# Design review: a minibinder for a CENP-V/GFA domain protein

The target is a CENP-V/GFA domain-containing protein from Pseudomonadota.

Target sequence: MSDIYQGSCLCTAVRYELQTAPKAVSHCHCSQCRKGHGALFATYGSVPRGALRILEGADYLTEYPSSESVLRAFCARCGSSLFWSRSQGEFADWISVALATLDTPFTPQKHKHIHLDSAVHGYPHT

Starting binder sequence: SSEIYDDLDDEEWETAQELEQAAEKGNPEAEEELKRMIRETKNPAMRAILERILARYLARKAAAS

Modelled complex:
């Protein structure tokens, strides 16, 4: 059986399901991730777009084009950052999920920090 | 399909995305870096993805001329 992962925004109005385990798990320290989450970094994992299903609250999902080809989806009701994706290119068929919004336990076998040159100075990152 | 992407490690995944983004923005170094990495990578999945990125870049460049 495929593993199923469920997640939600802070106010629970948006609920989603992943039909496969996320891959390419990374902790991104780039400035857009820091500002978009109000955090020192954001942790994402990626699934094929067809493996993501919005179970409830699709009307609350709002996308912000943070660059020409990057879309960041968040809950318009509570502000939770949920998804990151590209609108075109080789990875447009993938969507990245803010793993901190998962409700189903998930422990990646591999993960790494990226864009550490943009990290906030003076904080340990593990 | 997602099968070819399953054969990328995390570093290859990030590098391919960065090169595609640089090519999309018209960075003149991106074309040469794509060509270099296509020659050097030992991973057929990585090569195939980079070749598609380069082909798309060259097609846009030709259409704009």

All structures here are computed, so every binding effect is a prediction rather than a measurement.

## 1. Glu20 to Arg

When Glu20 in binder helix 2 is mutated to Arg, predicted binding weakens sharply. The glutamate rests against target Gly89 and Glu90 and hydrogen-bonds to the Glu90 backbone, whereas the candidate cannot be placed reliably. Arginine probably cannot reproduce that bond and may be repelled by nearby target Arg86.

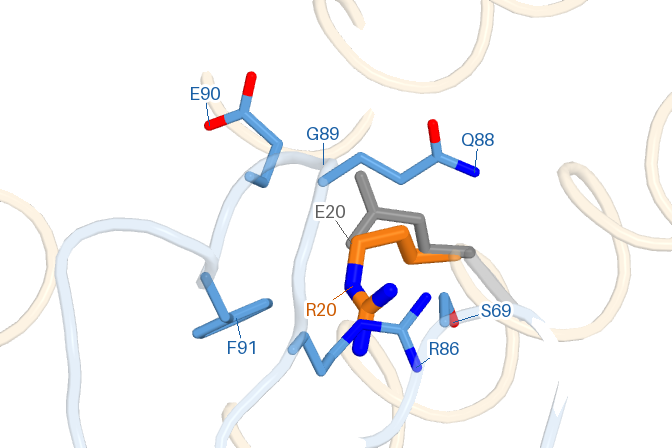
Glu20 to Arg, overlaid on the baseline pose near target Arg86, Gly89 and Glu90, with the old side chain gray, the new one orange and target residues blue. These views use one predicted model apiece and draw its polar contacts as dashes; some don't hold up in repeat predictions, and the text doesn't count them.

## 2. Glu20 to Lys

Following Glu20 to Lys at the same binder position, the complex shows severely impaired predicted binding, again without a dependable pose. Both positive side chains fare badly, which suggests that an acidic hydrogen-bond acceptor suits this target loop, even though Glu90 is itself acidic.

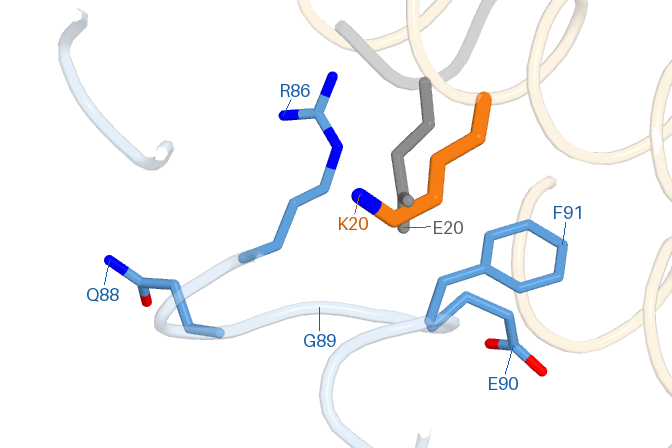
Glu20 to Lys beside target Arg86, Gly89 and Glu90.

## 3. Tyr5 to Phe

Relative to the baseline, Tyr5 to Phe in binder helix 1 keeps predicted affinity about level. The ring still lies against target Phe91 and Trp94, but the hydrogen bonds to target Glu90 and Lys23 disappear. The tyrosine hydroxyl appears dispensable, though the baseline keeps Tyr for now.

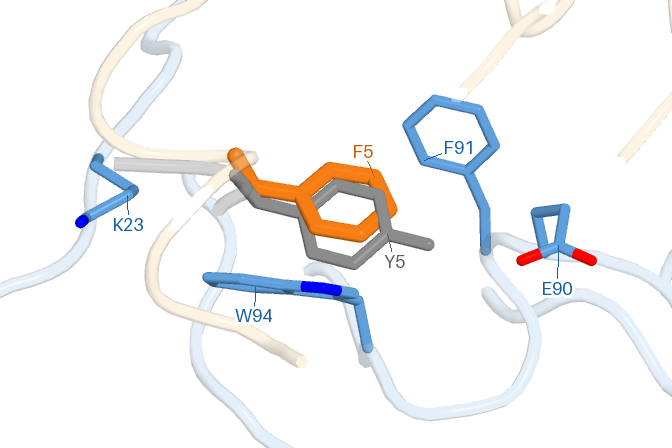
Tyr5 to Phe with target Lys23, Glu90, Phe91 and Trp94.

## 4. Ala16 to Phe

Introducing Ala16 to Phe into binder helix 2 decreases predicted affinity. Alanine sits against target Phe91, while the candidate has no trustworthy pose. A spot that fits a methyl group may lack room for an aromatic ring.

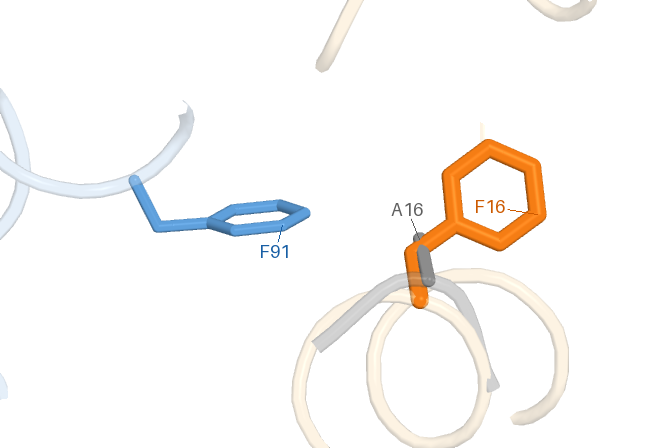
Ala16 to Phe next to target Phe91.

## 5. Ile49 to Phe

After Ile49 to Phe in binder helix 4, modeled binding deteriorates greatly. Isoleucine touches target Glu90, and with phenylalanine the binding arrangement becomes uncertain. The larger, rigid ring may crowd the target loop or disturb the binder's own helices.

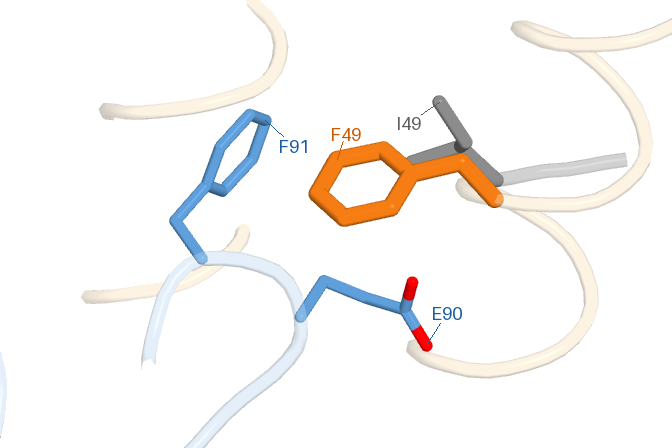
Ile49 to Phe, overlaid on the baseline pose near target Glu90 and Phe91.

## 6. Glu18 to Met

When Glu18 in binder helix 2 becomes Met, binding is expected to weaken. The glutamate only grazes target His115, yet the candidate yields no reliable pose. So faint a contact does not explain the loss.

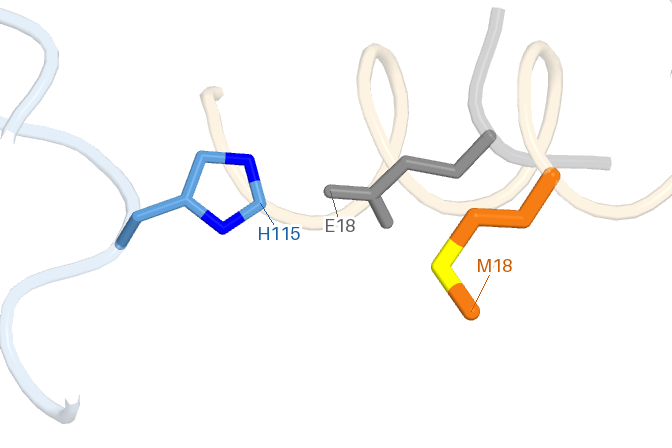
Glu18 to Met near target His115.

## 7. Arg52 to Gly

Following Arg52 to Gly in binder helix 4, the modeled complex shows impaired binding. Arginine lies along target Glu90 and forms a salt bridge with it, while the candidate's placement is uncertain. Glycine removes the charge and tends to destabilize helices, and either effect could contribute.

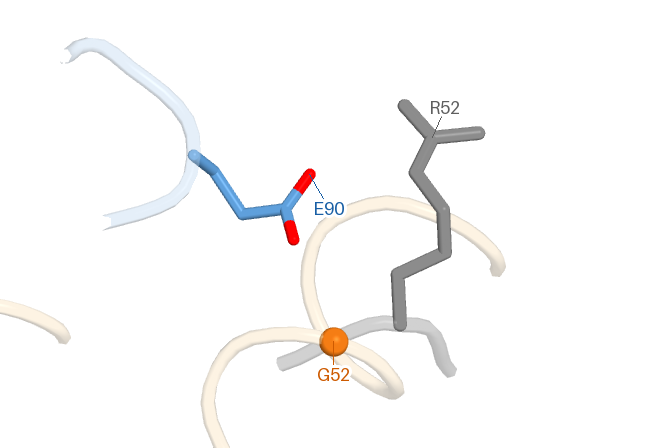
Arg52 to Gly beside target Glu90.

## 8. Trp13 to Tyr

Against the baseline, Trp13 to Tyr in binder helix 2 leaves predicted affinity much the same. Tryptophan spans target Lys23, Ala24, Phe91 and Trp94. Tyrosine keeps Ala24 and Phe91 and gives up the others, but hydrogen-bonds to target Ser46. Elsewhere, binder Leu8 reaches Phe91 while Tyr5 loses its bonds to target Glu90. These exchanges seem to balance, and Trp13 stays.

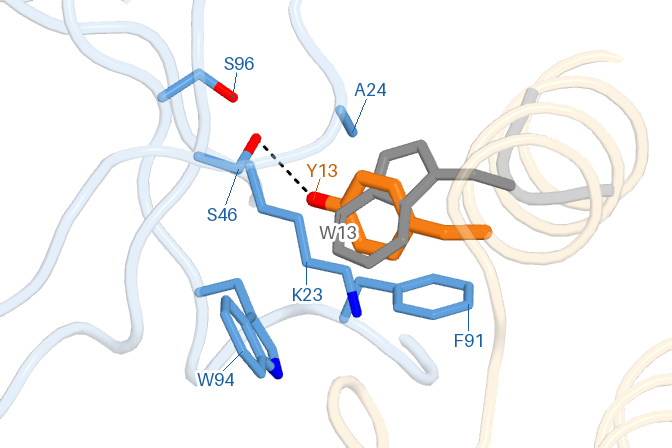
Trp13 to Tyr among target Lys23, Ala24, Ser46, Phe91 and Trp94.

## 9. Leu8 to Lys

Introducing Leu8 to Lys into the loop after binder helix 1 leaves predicted affinity essentially unchanged. Leucine only brushes target Lys23, and the new lysine makes no lasting contact. In this baseline the position seems to contribute little, and the mutation is not kept.

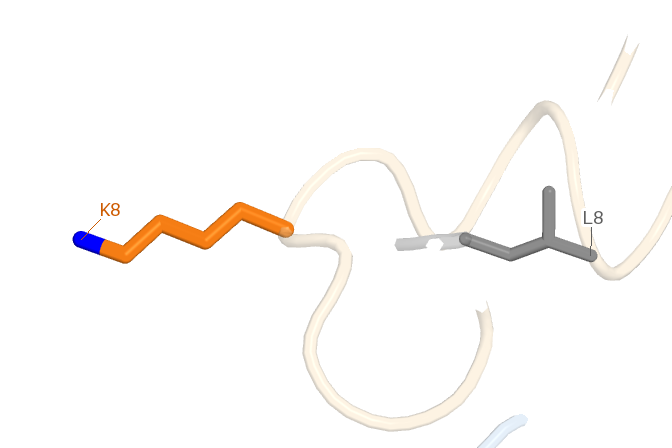
Leu8 to Lys, with the old binder overlaid on the new pose and no target residue close enough to draw.

## 10. Ile49 to Asn

Predicted binding after Ile49 to Asn in binder helix 4 deteriorates severely. No credible pose replaces the one in which isoleucine meets target Glu90. Since both a polar side chain and a bulky aromatic one do poorly, the position probably needs hydrophobic character and the right shape together.

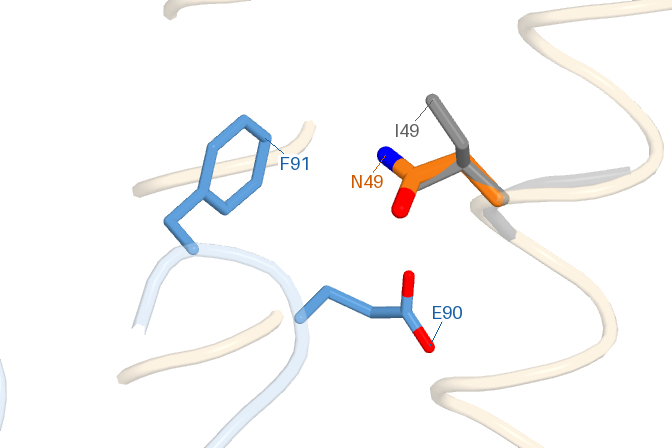
Ile49 to Asn, overlaid on the baseline pose near target Glu90 and Phe91.

## 11. Glu11 to Tyr

When Glu11 in binder helix 2 is replaced by Tyr, predicted binding holds roughly steady. Both side chains make only glancing contact with target Lys112, so the ring apparently finds no useful surface. The baseline retains Glu11.

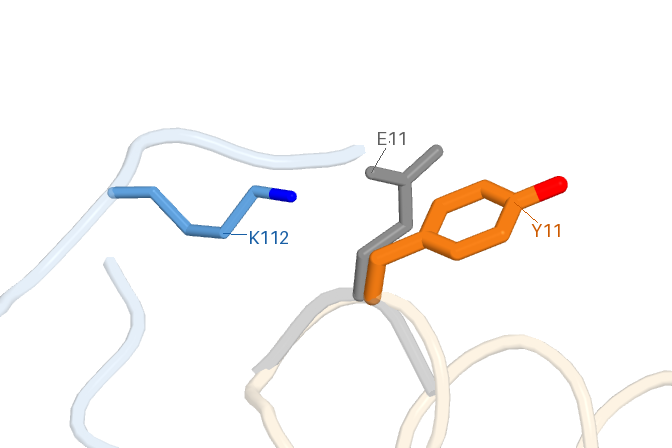
Glu11 to Tyr near target Lys112.

## 12. Tyr5 to Thr

Following Tyr5 to Thr in binder helix 1, the complex shows improved predicted binding, and this candidate becomes the baseline. Threonine gives up tyrosine's hydrogen bonds to target Lys23 and Glu90, but keeps contact with target Phe91 and hydrogen-bonds to Trp94.

The neighbors rearrange too. Binder Leu8 meets Phe91, binder Glu14 reaches target Ala24, and binder Asp10 takes over the Lys23 salt bridge from Asp6. Because Phe at position 5 was neutral, the gain plausibly comes from a smaller side chain that lets this region settle while offering Trp94 a hydroxyl.

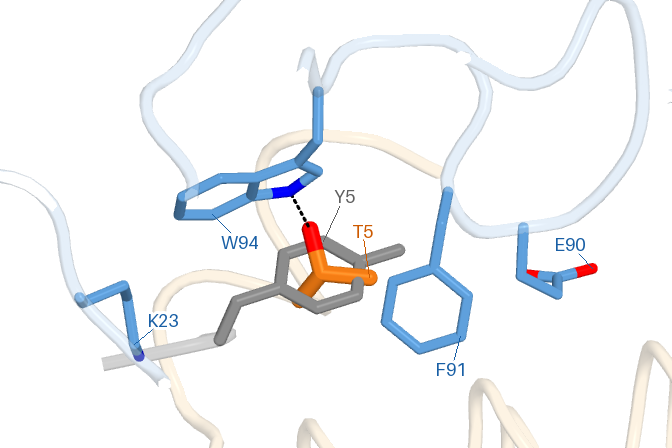
Tyr5 to Thr with target Lys23, Glu90, Phe91 and Trp94.

## 13. Asp10 to Gln

Compared with the new baseline, Asp10 to Gln in binder helix 2 keeps predicted affinity about the same. The salt bridge to target Lys23 goes and the pose shifts. Glutamine touches target Ala24 and His111 and hydrogen-bonds to the backbone of Lys110 and Lys112, while binder Thr5 and Leu8 leave target Phe91. The new contacts appear only to offset the lost ones, so Asp10 stays.

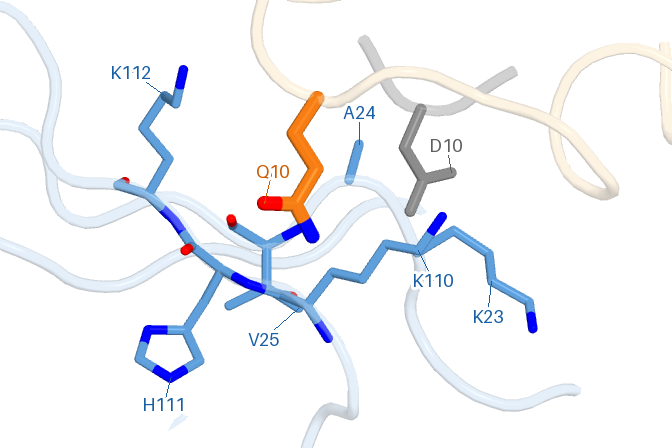
Asp10 to Gln with target Lys23, Ala24, Lys110, His111 and Lys112.

## 14. Ile53 to Met

Introducing Ile53 to Met into binder helix 4 lowers predicted affinity. Both residues contact target Glu90, and the visible loss is elsewhere, between binder Gln17 and target Arg86. Branched isoleucine may brace the helices better than flexible methionine, but the contacts do not settle the cause.

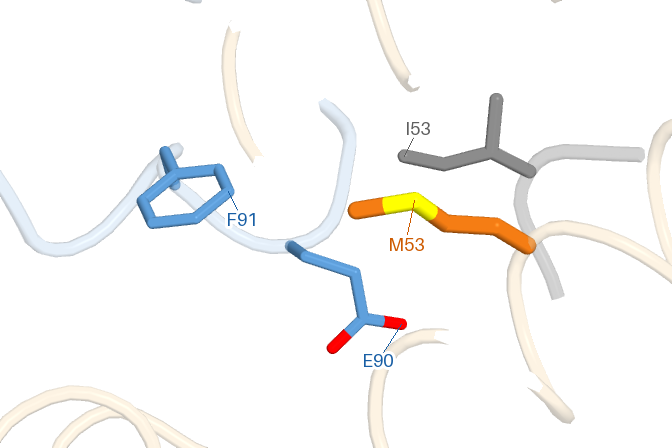
Ile53 to Met beside target Glu90 and Phe91.

## 15. Gln17 to Met

Modeled binding improves after Gln17 to Met in binder helix 2, and the mutation joins the baseline. Both side chains lie against target Trp84, Arg86 and Phe91. A nonpolar thioether probably suits those aromatic rings better than an amide, which is costly to strip of water. New hydrogen bonds also link binder Ser1 to target Asp93 and binder Asp10 to the target Ala24 backbone.

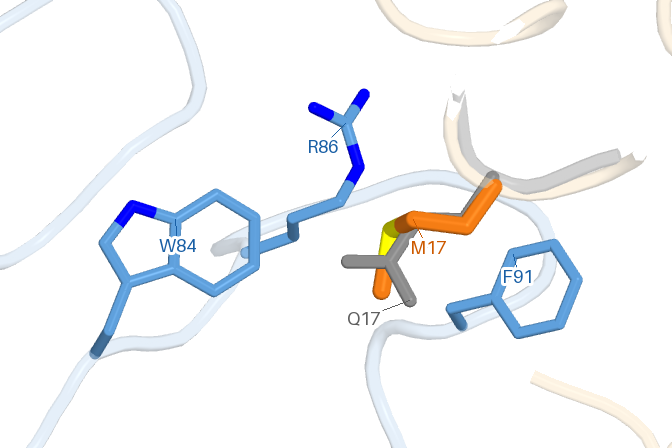
Gln17 to Met against target Trp84, Arg86 and Phe91.

## 16. Ser2 to Val

When Ser2 in the binder's N-terminal loop becomes Val, binding is predicted to weaken. Serine hardly reaches target Asp93, whereas valine touches target Pro48, Asp93 and Trp94. However, the backbone of binder Ser1 loses its hydrogen bond to Asp93. The added nonpolar contact may not repay that loss, particularly beside a charged group.

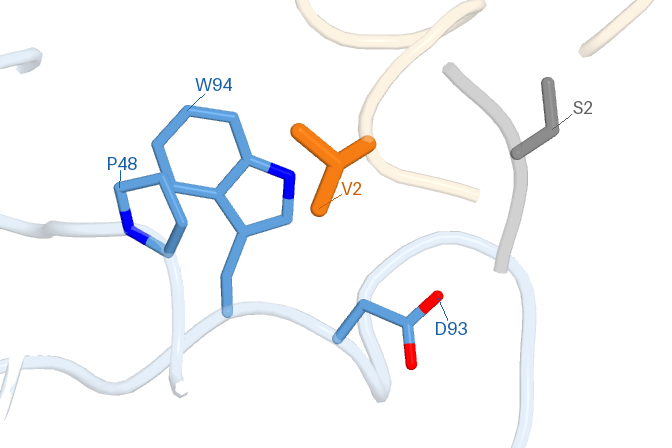
Ser2 to Val near target Pro48, Asp93 and Trp94, with the old binder overlaid on the new pose.

## 17. Arg52 to Ser

Following Arg52 to Ser in binder helix 4, the complex shows poorer predicted binding. Serine hydrogen-bonds to target Glu90 but supplies neither arginine's salt bridge nor its close packing, and the bond from binder Ser1 to target Asp93 also disappears. Together with the glycine candidate, this points to a need for a long, positive side chain.

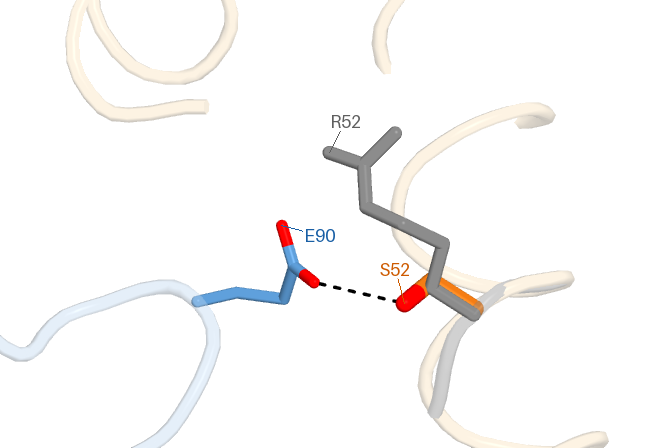
Arg52 to Ser beside target Glu90.

## 18. Leu8 to His

Against the baseline, Leu8 to His in the binder loop after helix 1 lowers predicted affinity substantially. Leucine now rests on target Phe91, and its backbone hydrogen-bonds to target Lys23. Histidine holds neither contact, the pose shifts, and binder Thr5 loses target Phe91 and Trp94.

Lysine was tolerated here while Leu8 was peripheral. The position has probably become more important since Tyr5 to Thr, although the two candidates also differ in chemistry.

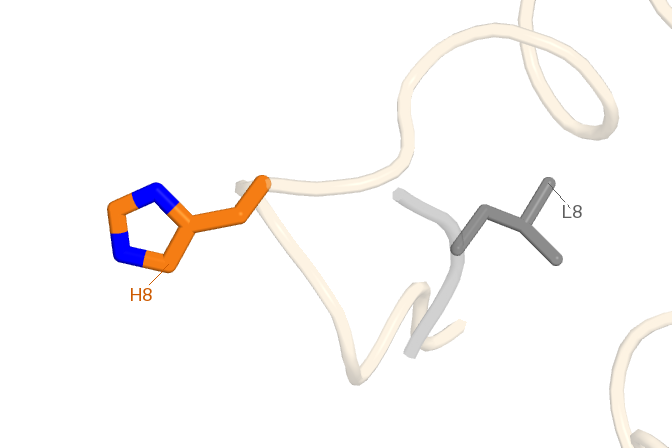
Leu8 to His, with the old binder overlaid on the new pose and no target residue within drawing range.

## 19. Glu14 to Ile

Introducing Glu14 to Ile into binder helix 2 increases predicted affinity, and the mutation is kept. Isoleucine preserves the contacts with target Ala24 and Lys112, while binder Glu11 takes over the salt bridge to Lys112. The design thus seems to gain a nonpolar partner for the alanine and the lysine's hydrocarbon stem without sacrificing the charge pair.

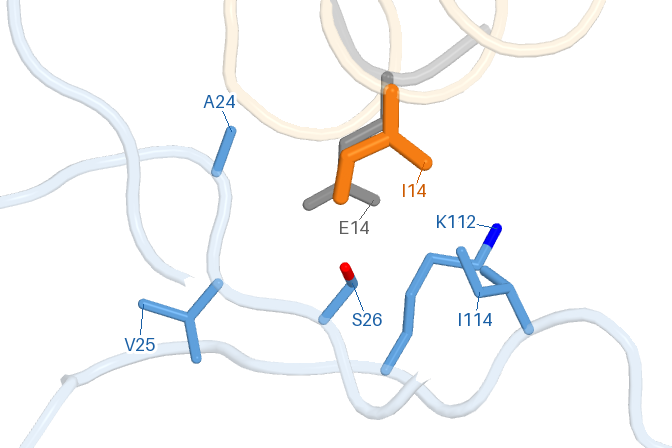
Glu14 to Ile with target Ala24, Val25, Ser26, Lys112 and Ile114.

## What the target wants from a binder

The best design carries Tyr5 to Thr, Gln17 to Met and Glu14 to Ile. Its predicted binding is far better than that of the starting design, and its interface is modeled with confidence.

Final binder sequence: SSEITDDLDDEEWITAMELEQAAEKGNPEAEEELKRMIRETKNPAMRAILERILARYLARKAAAS

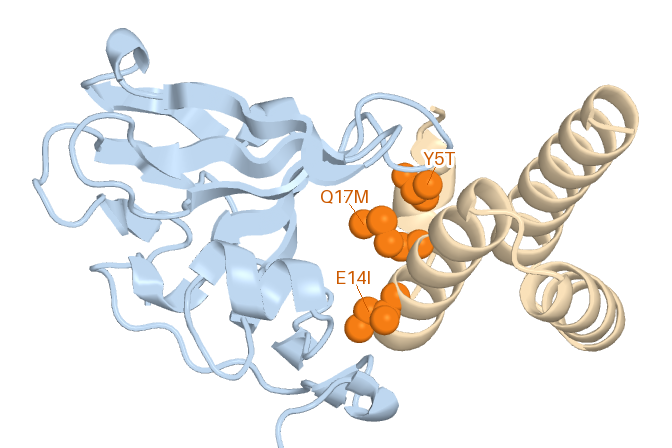
The final complex, with the target pale blue, the binder pale orange and side chains that differ from the start as orange spheres.

The predictions favor a snug, largely nonpolar cover over target Phe91 and its neighbors Trp84 and Trp94. On the binder, that means a small hydroxyl-bearing Thr5, Leu8, an aromatic residue at 13 (Trp or Tyr), a small Ala16 and a flexible Met17. Nearby, hydrophobic Ile14 suits target Ala24 and Lys112.

Around target Glu90, the predictions favor binder Arg52 for the salt bridge, branched Ile49 and Ile53 for fit, and acidic Glu20, which bonds to the loop backbone and, in the final model, pairs with target Arg86. At the edges, binder Asp10 and Glu11 pair with target Lys23 and Lys112, though both tolerated a substitution in earlier baselines, and Glu18 hydrogen-bonds to target His115. Binder Glu24, Arg56 and Arg60 form salt bridges with target Arg86, Glu90 and Glu68 respectively, but were never varied.

The models argue against positive charge at binder position 20, a bulky ring at 16 or 49, Asn at 49, a short side chain at 52 and His at 8. Nor does added hydrophobicity help everywhere: Val2, Met18 and Met53 all lower predicted affinity.